# Designing a minibinder against a MarR family regulator

The target is a MarR family transcriptional regulator from Actinomycetes.

Target sequence: MTEPDISTLLDDAYRALEAELHRQLDAAGFADIRPAHGKVFETIGQDGNRLTAMAEQARITKGAMAELVDYLEARGYVQRAPDPRDGRAKIVRLTPRGWEAVQVAAAAIVDVEDRWQAGLGPRRMATLRRALAEMPGLLTSVETLP

Starting minibinder: SNQRLEIFGRLREIRDENVANGGTDAELDAEVDKLKAYVREVTIDPEDAEALIGVIEGLAEFFKKKQRAAQ

Predicted structure:
């Protein structure tokens, strides 16, 4: 093959973003946040979330999610707390330090997107964004078979 | 659904529209204030709402700094 397939292209683009994201996290004092921890930040929400729901949303085992959460809790990014909606349940929520890391990560992603737009131009970037947003739904719209 | 990711998406849209229209920092802040009000409306715990609003404010300041650097 003279050209890489789409899975390689998507992976290479994502790895470039991931590398720059973590470079900026490291520079801001969050070097202990590793790529796998993204699963926590992506599922925790602004109000916090139950560990079982986070695991289901991230498509990993409850045990694997618990390990990621334990790591981040030990380093002060998240904490387990009573669910304000049902005090018998526990949630995982961001601490102030966790929110600082979220801000750095969000700014890094904006910076990456701006740098890609500078290289590609705004029209190509907008087309790419629309295509990427549509692609997951095209694979999940499978016709139901009897 | 992940409301935080939707909120960051809306913030990006606000920034992009402002840039496209040659908008001022004050015009950017006016649209950002609407997003902050939305966050207060949809976030259950007020402490969490203010934390997310703090992130939104930090990002808005980051946008302004990037715009000045590009000039």
């Amino acid at each position: 093959m003279t050209e890489p397939d789409i899975s390689t292209l998507l992976d290479d683009a994502y790895r470039a973003l991931e590398a720059e994201l973590h470079r900026q996290l490291d520079a801001a004092g969050f070097a202990d946040i590793r790529p796998a921890h993204g699963k926590v930040f992506e599922t925790i929400g602004q109000d916090g979330n139950r560990l079982t729901a986070m695991a289901e949303q991230a498509r990993i085992t409850k045990g694997a999610m618990a390990e990621l959460v334990d790591y981040l809790e030990a380093r002060g990014y998240v904490q387990r707390a009573p669910d304000p909606r049902d005090g018998r349940a526990k949630i995982v929520r961001l601490t102030p330090r966790g929110w600082e890391a979220v801000q750095v990560a969000a700014a890094a992603i904006v910076d990456v997107e701006d740098r890609w737009q500078a290289g590609l131009g705004p029209r190509r970037m907008a087309t790419l964004r629309r295509a990427l947003a549509e692609m997951p739904g095209l694979l999940t719209s499978v016709e139901t078979l009897p | 659904s992940n409301q935080r990711l939707e909120i960051f998406g809306r913030l990006r849209e606000i920034r992009d529209e402002n840039v496209a229209n040659g908008g001022t920092d004050a015009e950017l802040d006016a649209e950002v204030d609407k997003l902050k009000a939305y966050v207060r409306e949809v976030t259950i715990d007020p402490e969490d709402a203010e934390a997310l609003i703090g992130v939104i404010e930090g990002l808005a300041e980051f946008f302004k700094k990037k715009q000045r650097a590009a000039q």

The structures here are computed rather than measured, so every effect on binding is a prediction too.

## The binder's loop and the first helix

What happens when the binder's loop residue Ile44 is shortened with I44V? The change is predicted to be neutral, and the starting design remains the parent. Ile44 makes a backbone hydrogen bond to the target's Asp47 and rests against Asp47 and Arg85. Valine keeps all of this and also touches the target's Pro84. A backbone bond needs no particular side chain, which may explain why the smaller residue serves equally well.

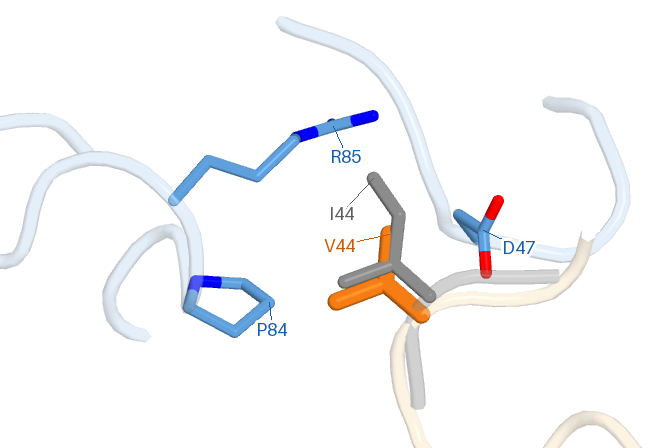
I44V beside the target's Asp47, Pro84 and Arg85, with the old side chain in gray, the new one in orange and target residues in blue. Throughout, dashed lines are the polar contacts of just the one model drawn; the text follows the consensus of the predictions, so the two can differ.

How does R12L, in the binder's first helix, affect the complex? It is predicted to destabilize it severely and is dropped. Arg12 forms a salt bridge with the target's Glu113 and lies against Arg129, despite their shared positive charge. With leucine, the binder has no reliably modeled placement, so there are no new contacts to compare. A purely hydrophobic side chain may be a poor match for this charged patch.

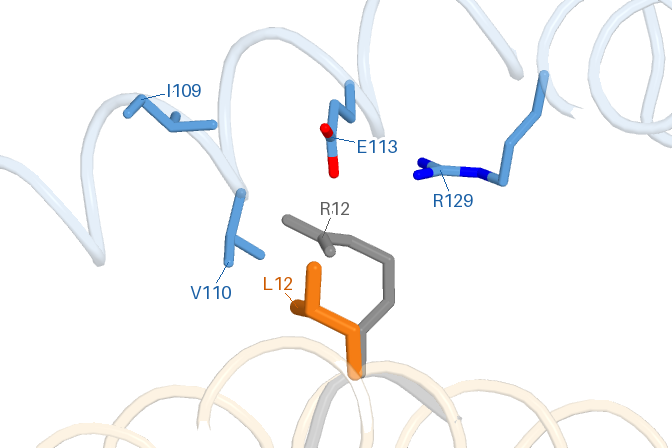
R12L, with the variant overlaid on the parent's pose, near the target's Ile109, Val110, Glu113 and Arg129.

## Around the target's Gln46 and Trp99

What does D48N do in the binder's third helix? It is predicted to stabilize the complex greatly, and this design becomes the parent. Asp48 lies against the target's Gln46 and forms a salt bridge with Arg93, but it also sits close to the target's negatively charged Asp47. Asparagine stays against Gln46 and hydrogen bonds both to that residue's backbone and to Asp47.

The binder's Asp45 also gains a backbone hydrogen bond to Asp47, while positions 45 and 48 both lose their salt bridges to Arg93. The likely lesson is that replacing a repelling charge with a hydrogen bond donor of similar size can outweigh the loss of nearby ion pairs.

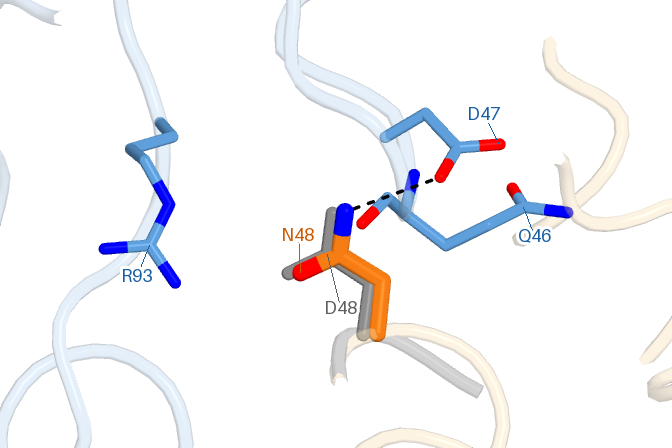
D48N with the target's Gln46, Asp47 and Arg93.

How do R4M and A60V fare together? The pair is predicted to be beneficial, and both changes pass into the new parent. In the binder's first helix, Arg4 hydrogen bonds to the backbone of the target's Phe41, uses its own backbone to bond to Gln46, and leans on Trp99 and Val102. Methionine gives up the Phe41 bond and nestles against Gly45, Gln46 and Trp99.

A flexible, nonpolar side chain plausibly suits the tryptophan's surroundings. Position 60, in the third helix, makes no consistent target contact as alanine or valine, but it could affect the binder's own packing, so neither change can take the credit alone.

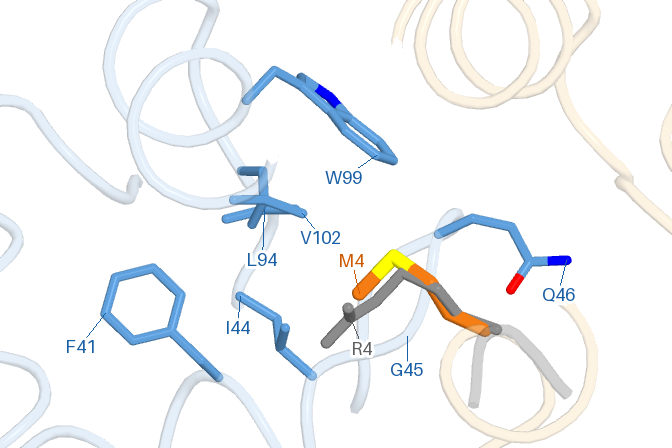
R4M among the target's Phe41, Ile44, Gly45, Gln46, Leu94, Trp99 and Val102.

## The third helix at the target's Ala107 and Val110

What comes of exchanging a ring for a branched chain with F62L? The prediction is a more stable complex, and Leu62 is carried forward. Both side chains sit against the target's Ala107 and Val110, while the binder's Phe8 loses its contact with Ala106. Leucine may fit these small hydrophobic residues more comfortably, though the contacts alone do not explain the gain.

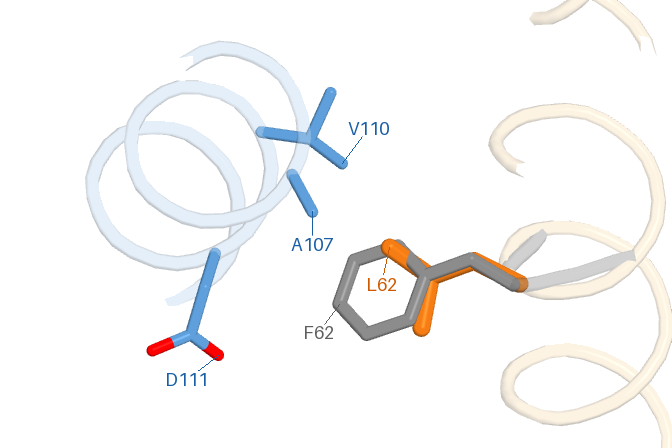
F62L next to the target's Ala107, Val110 and Asp111.

## Along the first helix and the loop

What if the binder takes R10A and D45S at once? Together they are predicted to be neutral, and neither is kept. Position 10, in the first helix, has no lasting contact with the target before or after. In the loop, Ser45 makes the same backbone hydrogen bond to the target's Asp47 as Asp45 does. With the Arg93 salt bridge already absent from the parent, the aspartate's charge probably has little to contribute.

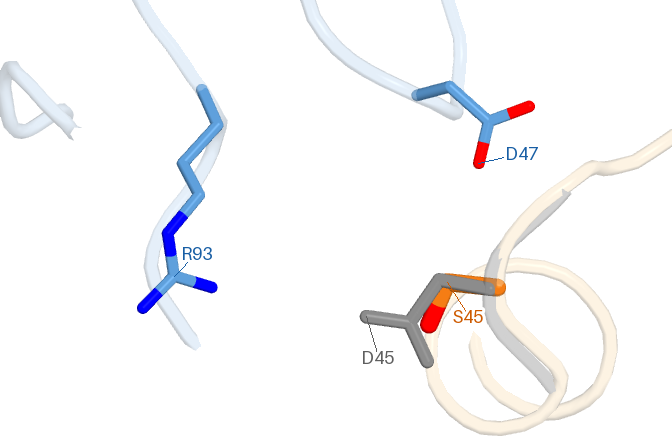
D45S near the target's Asp47 and Arg93.

How does the complex respond to L5Q, near the start of the binder? Its predicted stability is essentially unchanged, so Leu5 stays. Leucine rests on the target's Glu42, whereas glutamine only grazes it, and the binder's Phe8 slips away from Val102. Neither contact appears to contribute much.

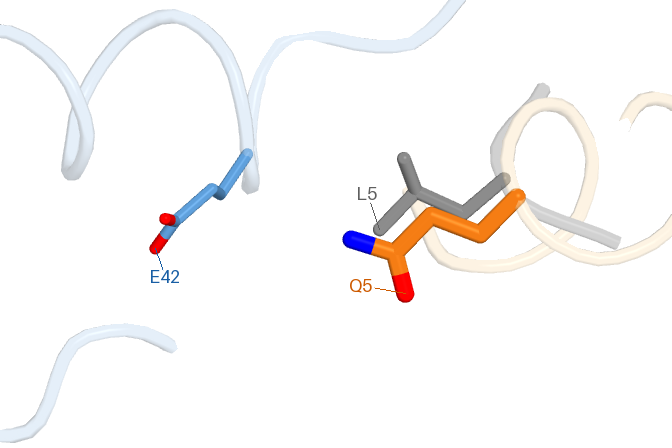
L5Q beside the target's Glu42.

What is the effect of an aromatic side chain at binder position 12, through R12Y? The change is predicted to be strongly deleterious and is discarded. In this parent, Arg12 lies along the target's Arg129 without the earlier salt bridge to Glu113. Tyrosine makes only glancing contact with Asp114 and Arg129, and the binder's Val55 loses touch with Trp99. As with leucine, a bulky, largely nonpolar group seems ill suited to these charged neighbors.

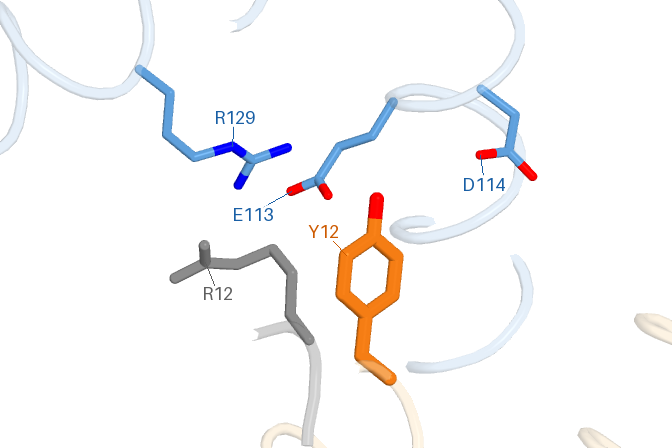
R12Y with the target's Glu113, Asp114 and Arg129.

## The third helix beside the target's Val110

What does adding a hydroxyl with F63Y do? It is predicted to be neutral, and the parent keeps Phe63. Either ring sits against the target's Val110, and the hydroxyl finds no hydrogen bond partner on the target. The ring common to both residues probably supplies what this contact needs.

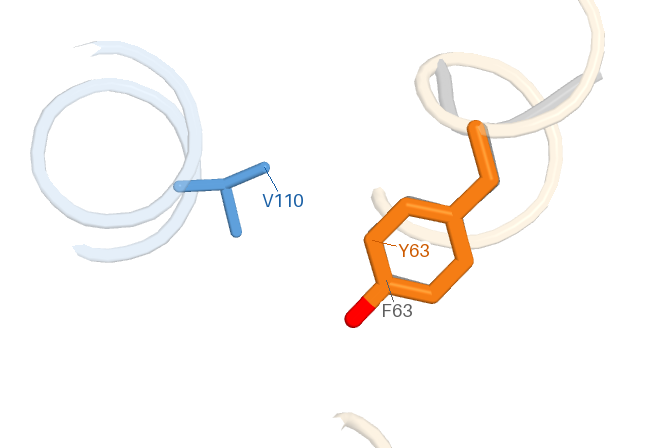
F63Y against the target's Val110.

## The first helix near the target's Glu42 and Trp99

How does a positive charge fare at binder position 5, with L5K? No real shift in stability is predicted, and the change is set aside. Lysine lies against the target's Glu42 as leucine does, while the binder's Phe8 loses contact with Val102. Although lysine and glutamate carry opposite charges, no salt bridge forms in the model. Proximity alone does not guarantee a useful ion pair.

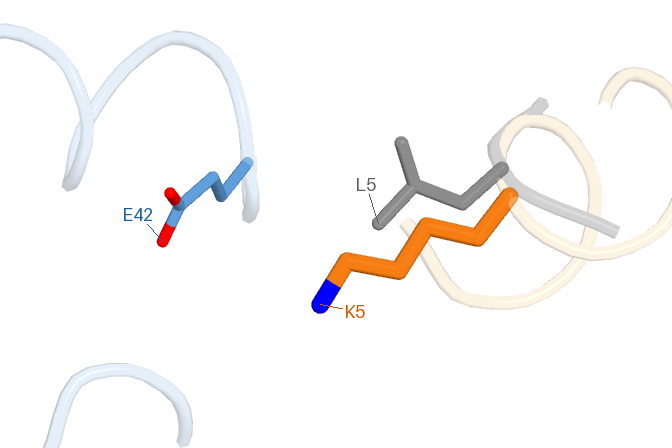
L5K beside the target's Glu42.

What follows from combining M4Q and L52I? The pair is predicted to destabilize the complex sharply, so the parent stands. By now the binder's Met4 both hydrogen bonds to the target's Gln46 through its backbone and fits against Gly45, Gln46 and Trp99. Glutamine loses that bond and merely brushes those residues and Phe41. In the third helix, Ile52 keeps the contacts that Leu52 has with Gln46 and Trp99.

Elsewhere, the binder's Thr43 and Asn48 no longer pack against Gln46 and its Leu5 leaves Glu42, although its Ile44 gains contact with Pro84. This looks like a general loosening around Gln46. The polar residue at position 4 is a plausible cause, but isoleucine's different branching could also contribute.

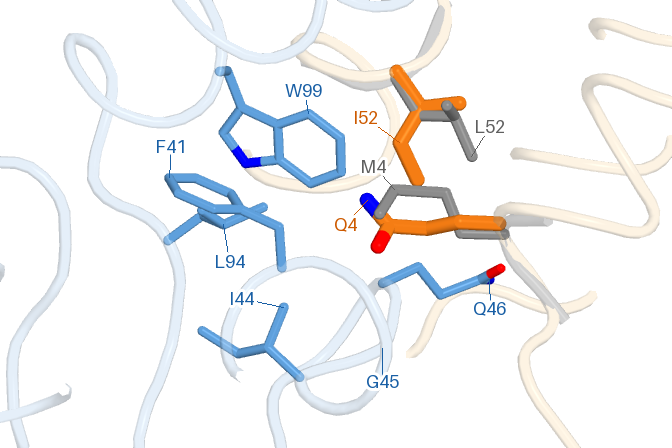
M4Q and L52I with the target's Phe41, Ile44, Gly45, Gln46, Leu94 and Trp99.

What happens when L5V shortens the binder's side chain at position 5? The predicted effect is neutral, and the parent is unchanged. Leucine reaches the target's Glu42, but valine has no persistent target contact at all. This is good evidence that the contact with Glu42 is dispensable.

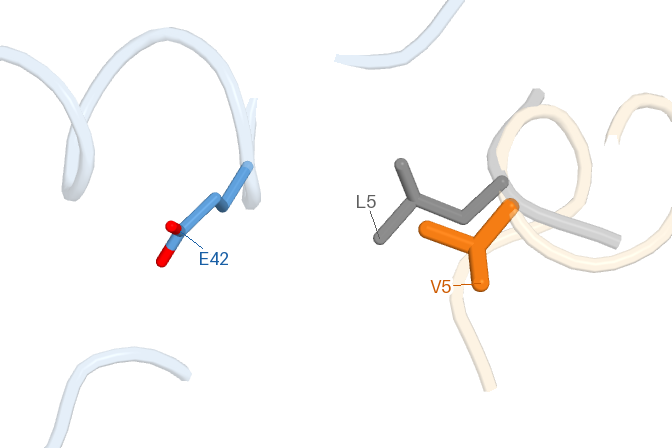
L5V near the target's Glu42.

And what about a larger residue there, with L5F? This too is predicted to be neutral and is not adopted. Phenylalanine takes over leucine's contact with the target's Glu42, and the binder's Phe8 regains contact with Ala106. With polar, charged, small and aromatic replacements all behaving alike, position 5 looks like a tolerant edge of the interface.

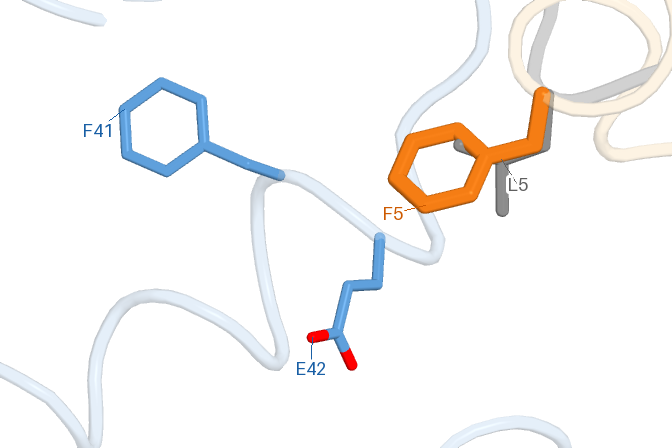
L5F with the target's Phe41 and Glu42.

## The charged patch at the target's Glu113 and Arg129

How does the binder handle R12Q? The complex is predicted to be about as stable as before, and Arg12 is retained. Glutamine removes the positive charge next to the target's Arg129, but it gives up arginine's close packing there and only skims Val110, Glu113 and Arg129. Those effects may offset each other. Set beside leucine and tyrosine, the result suggests that this position needs a flexible, polar side chain, with or without a charge.

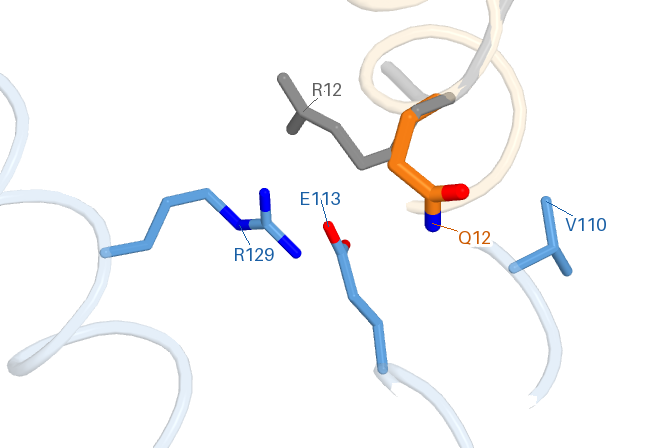
R12Q near the target's Val110, Glu113 and Arg129.

## Around the target's Trp99 and Gln103

What do two tyrosines, M4Y and L52Y, do to the interface? They are predicted to be deleterious and are left behind. The binder's Tyr4 keeps methionine's packing against Gly45, Gln46 and Trp99, adds the target's Phe41 and Ile44, and hydrogen bonds to the Phe41 backbone. Tyr52 touches Gln46 and Trp99, as leucine does. The binder's Phe8 also reaches Ala106, and its Arg12 recovers the salt bridge with Glu113.

Against these additions, the target's Gln46 loses its hydrogen bonds with the binder's Gln3, Thr43 and position 4 backbone. The rings may crowd Gln46 enough to upset this network, though their separate effects are unknown. A broader contact surface does not necessarily make a better design.

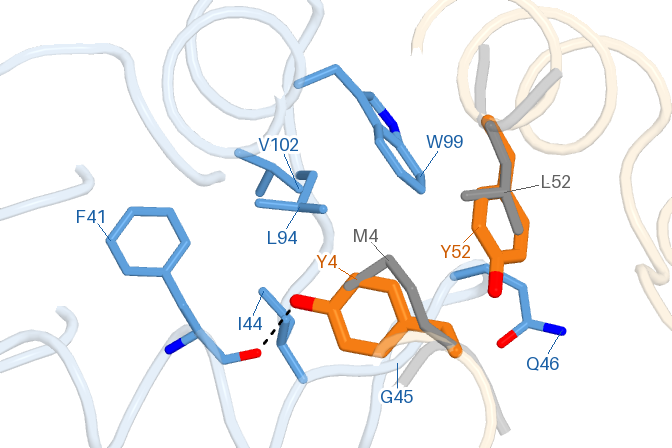
M4Y and L52Y among the target's Phe41, Ile44, Gly45, Gln46, Leu94, Trp99 and Val102.

What does G54Y do in the binder's third helix? It is predicted to leave stability much as it is, so Gly54 stays. Glycine makes only fleeting contact with the target's Gln103, while tyrosine lies against it. The binder's Asn2 also picks up Glu42, and its Phe8 picks up Ala106. There is evidently room for a ring, but covering a polar side chain may bring little reward.

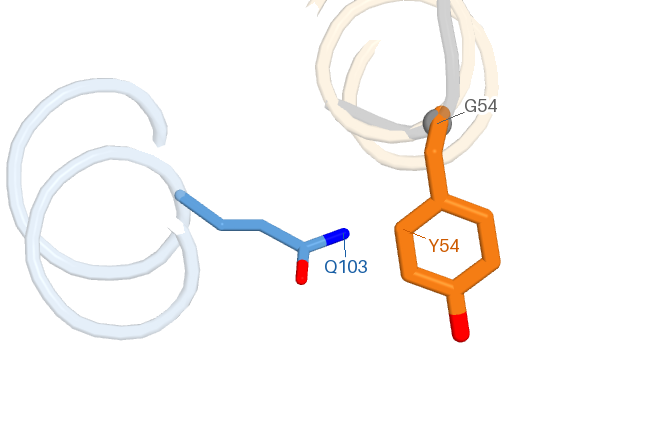
G54Y beside the target's Gln103.

## What this target wants from a binder

The best design carries R4M, D48N, A60V and F62L. It is predicted to form a much more stable complex than the starting design, with a confidently modeled interface.

Final minibinder: SNQMLEIFGRLREIRDENVANGGTDAELDAEVDKLKAYVREVTIDPENAEALIGVIEGLVELFKKKQRAAQ

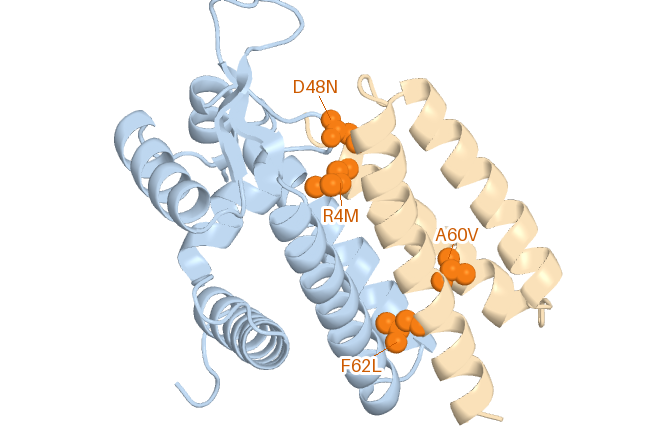
The whole final complex, with the target in pale blue, the binder in pale orange and the side chains that differ from the start as orange spheres.

The predictions favor a network of hydrogen bonds around the target's Gln46 and Asp47. The binder's Gln3, Thr43 and Asn48 take part, along with the backbone at positions 4, 44 and 45. The clearest preference is for a neutral amide over an acid at position 48, beside the target's Asp47.

They also favor moderately sized hydrophobic side chains along the target helix that runs from Trp99 to Val110. The binder's Met4 and Leu52 sit against Trp99, although both were only tested in paired changes. Phe8, Ala51, Val55 and Leu59 fill out this face but were never varied. Leucine is preferred to phenylalanine at position 62, and either phenylalanine or tyrosine serves at position 63.

At the charged end of the site, the predictions favor arginine or glutamine at binder position 12. The binder's Arg15 forms a salt bridge with the target's Asp114, and its Lys66 with Asp111 and Asp114, though their importance is untested. Binder positions 5, 10, 44, 45 and 54 tolerate the replacements tried.

The predictions argue against aspartate at binder position 48, leucine or tyrosine at position 12, and combinations at positions 4 and 52 that disturb the contacts around the target's Gln46.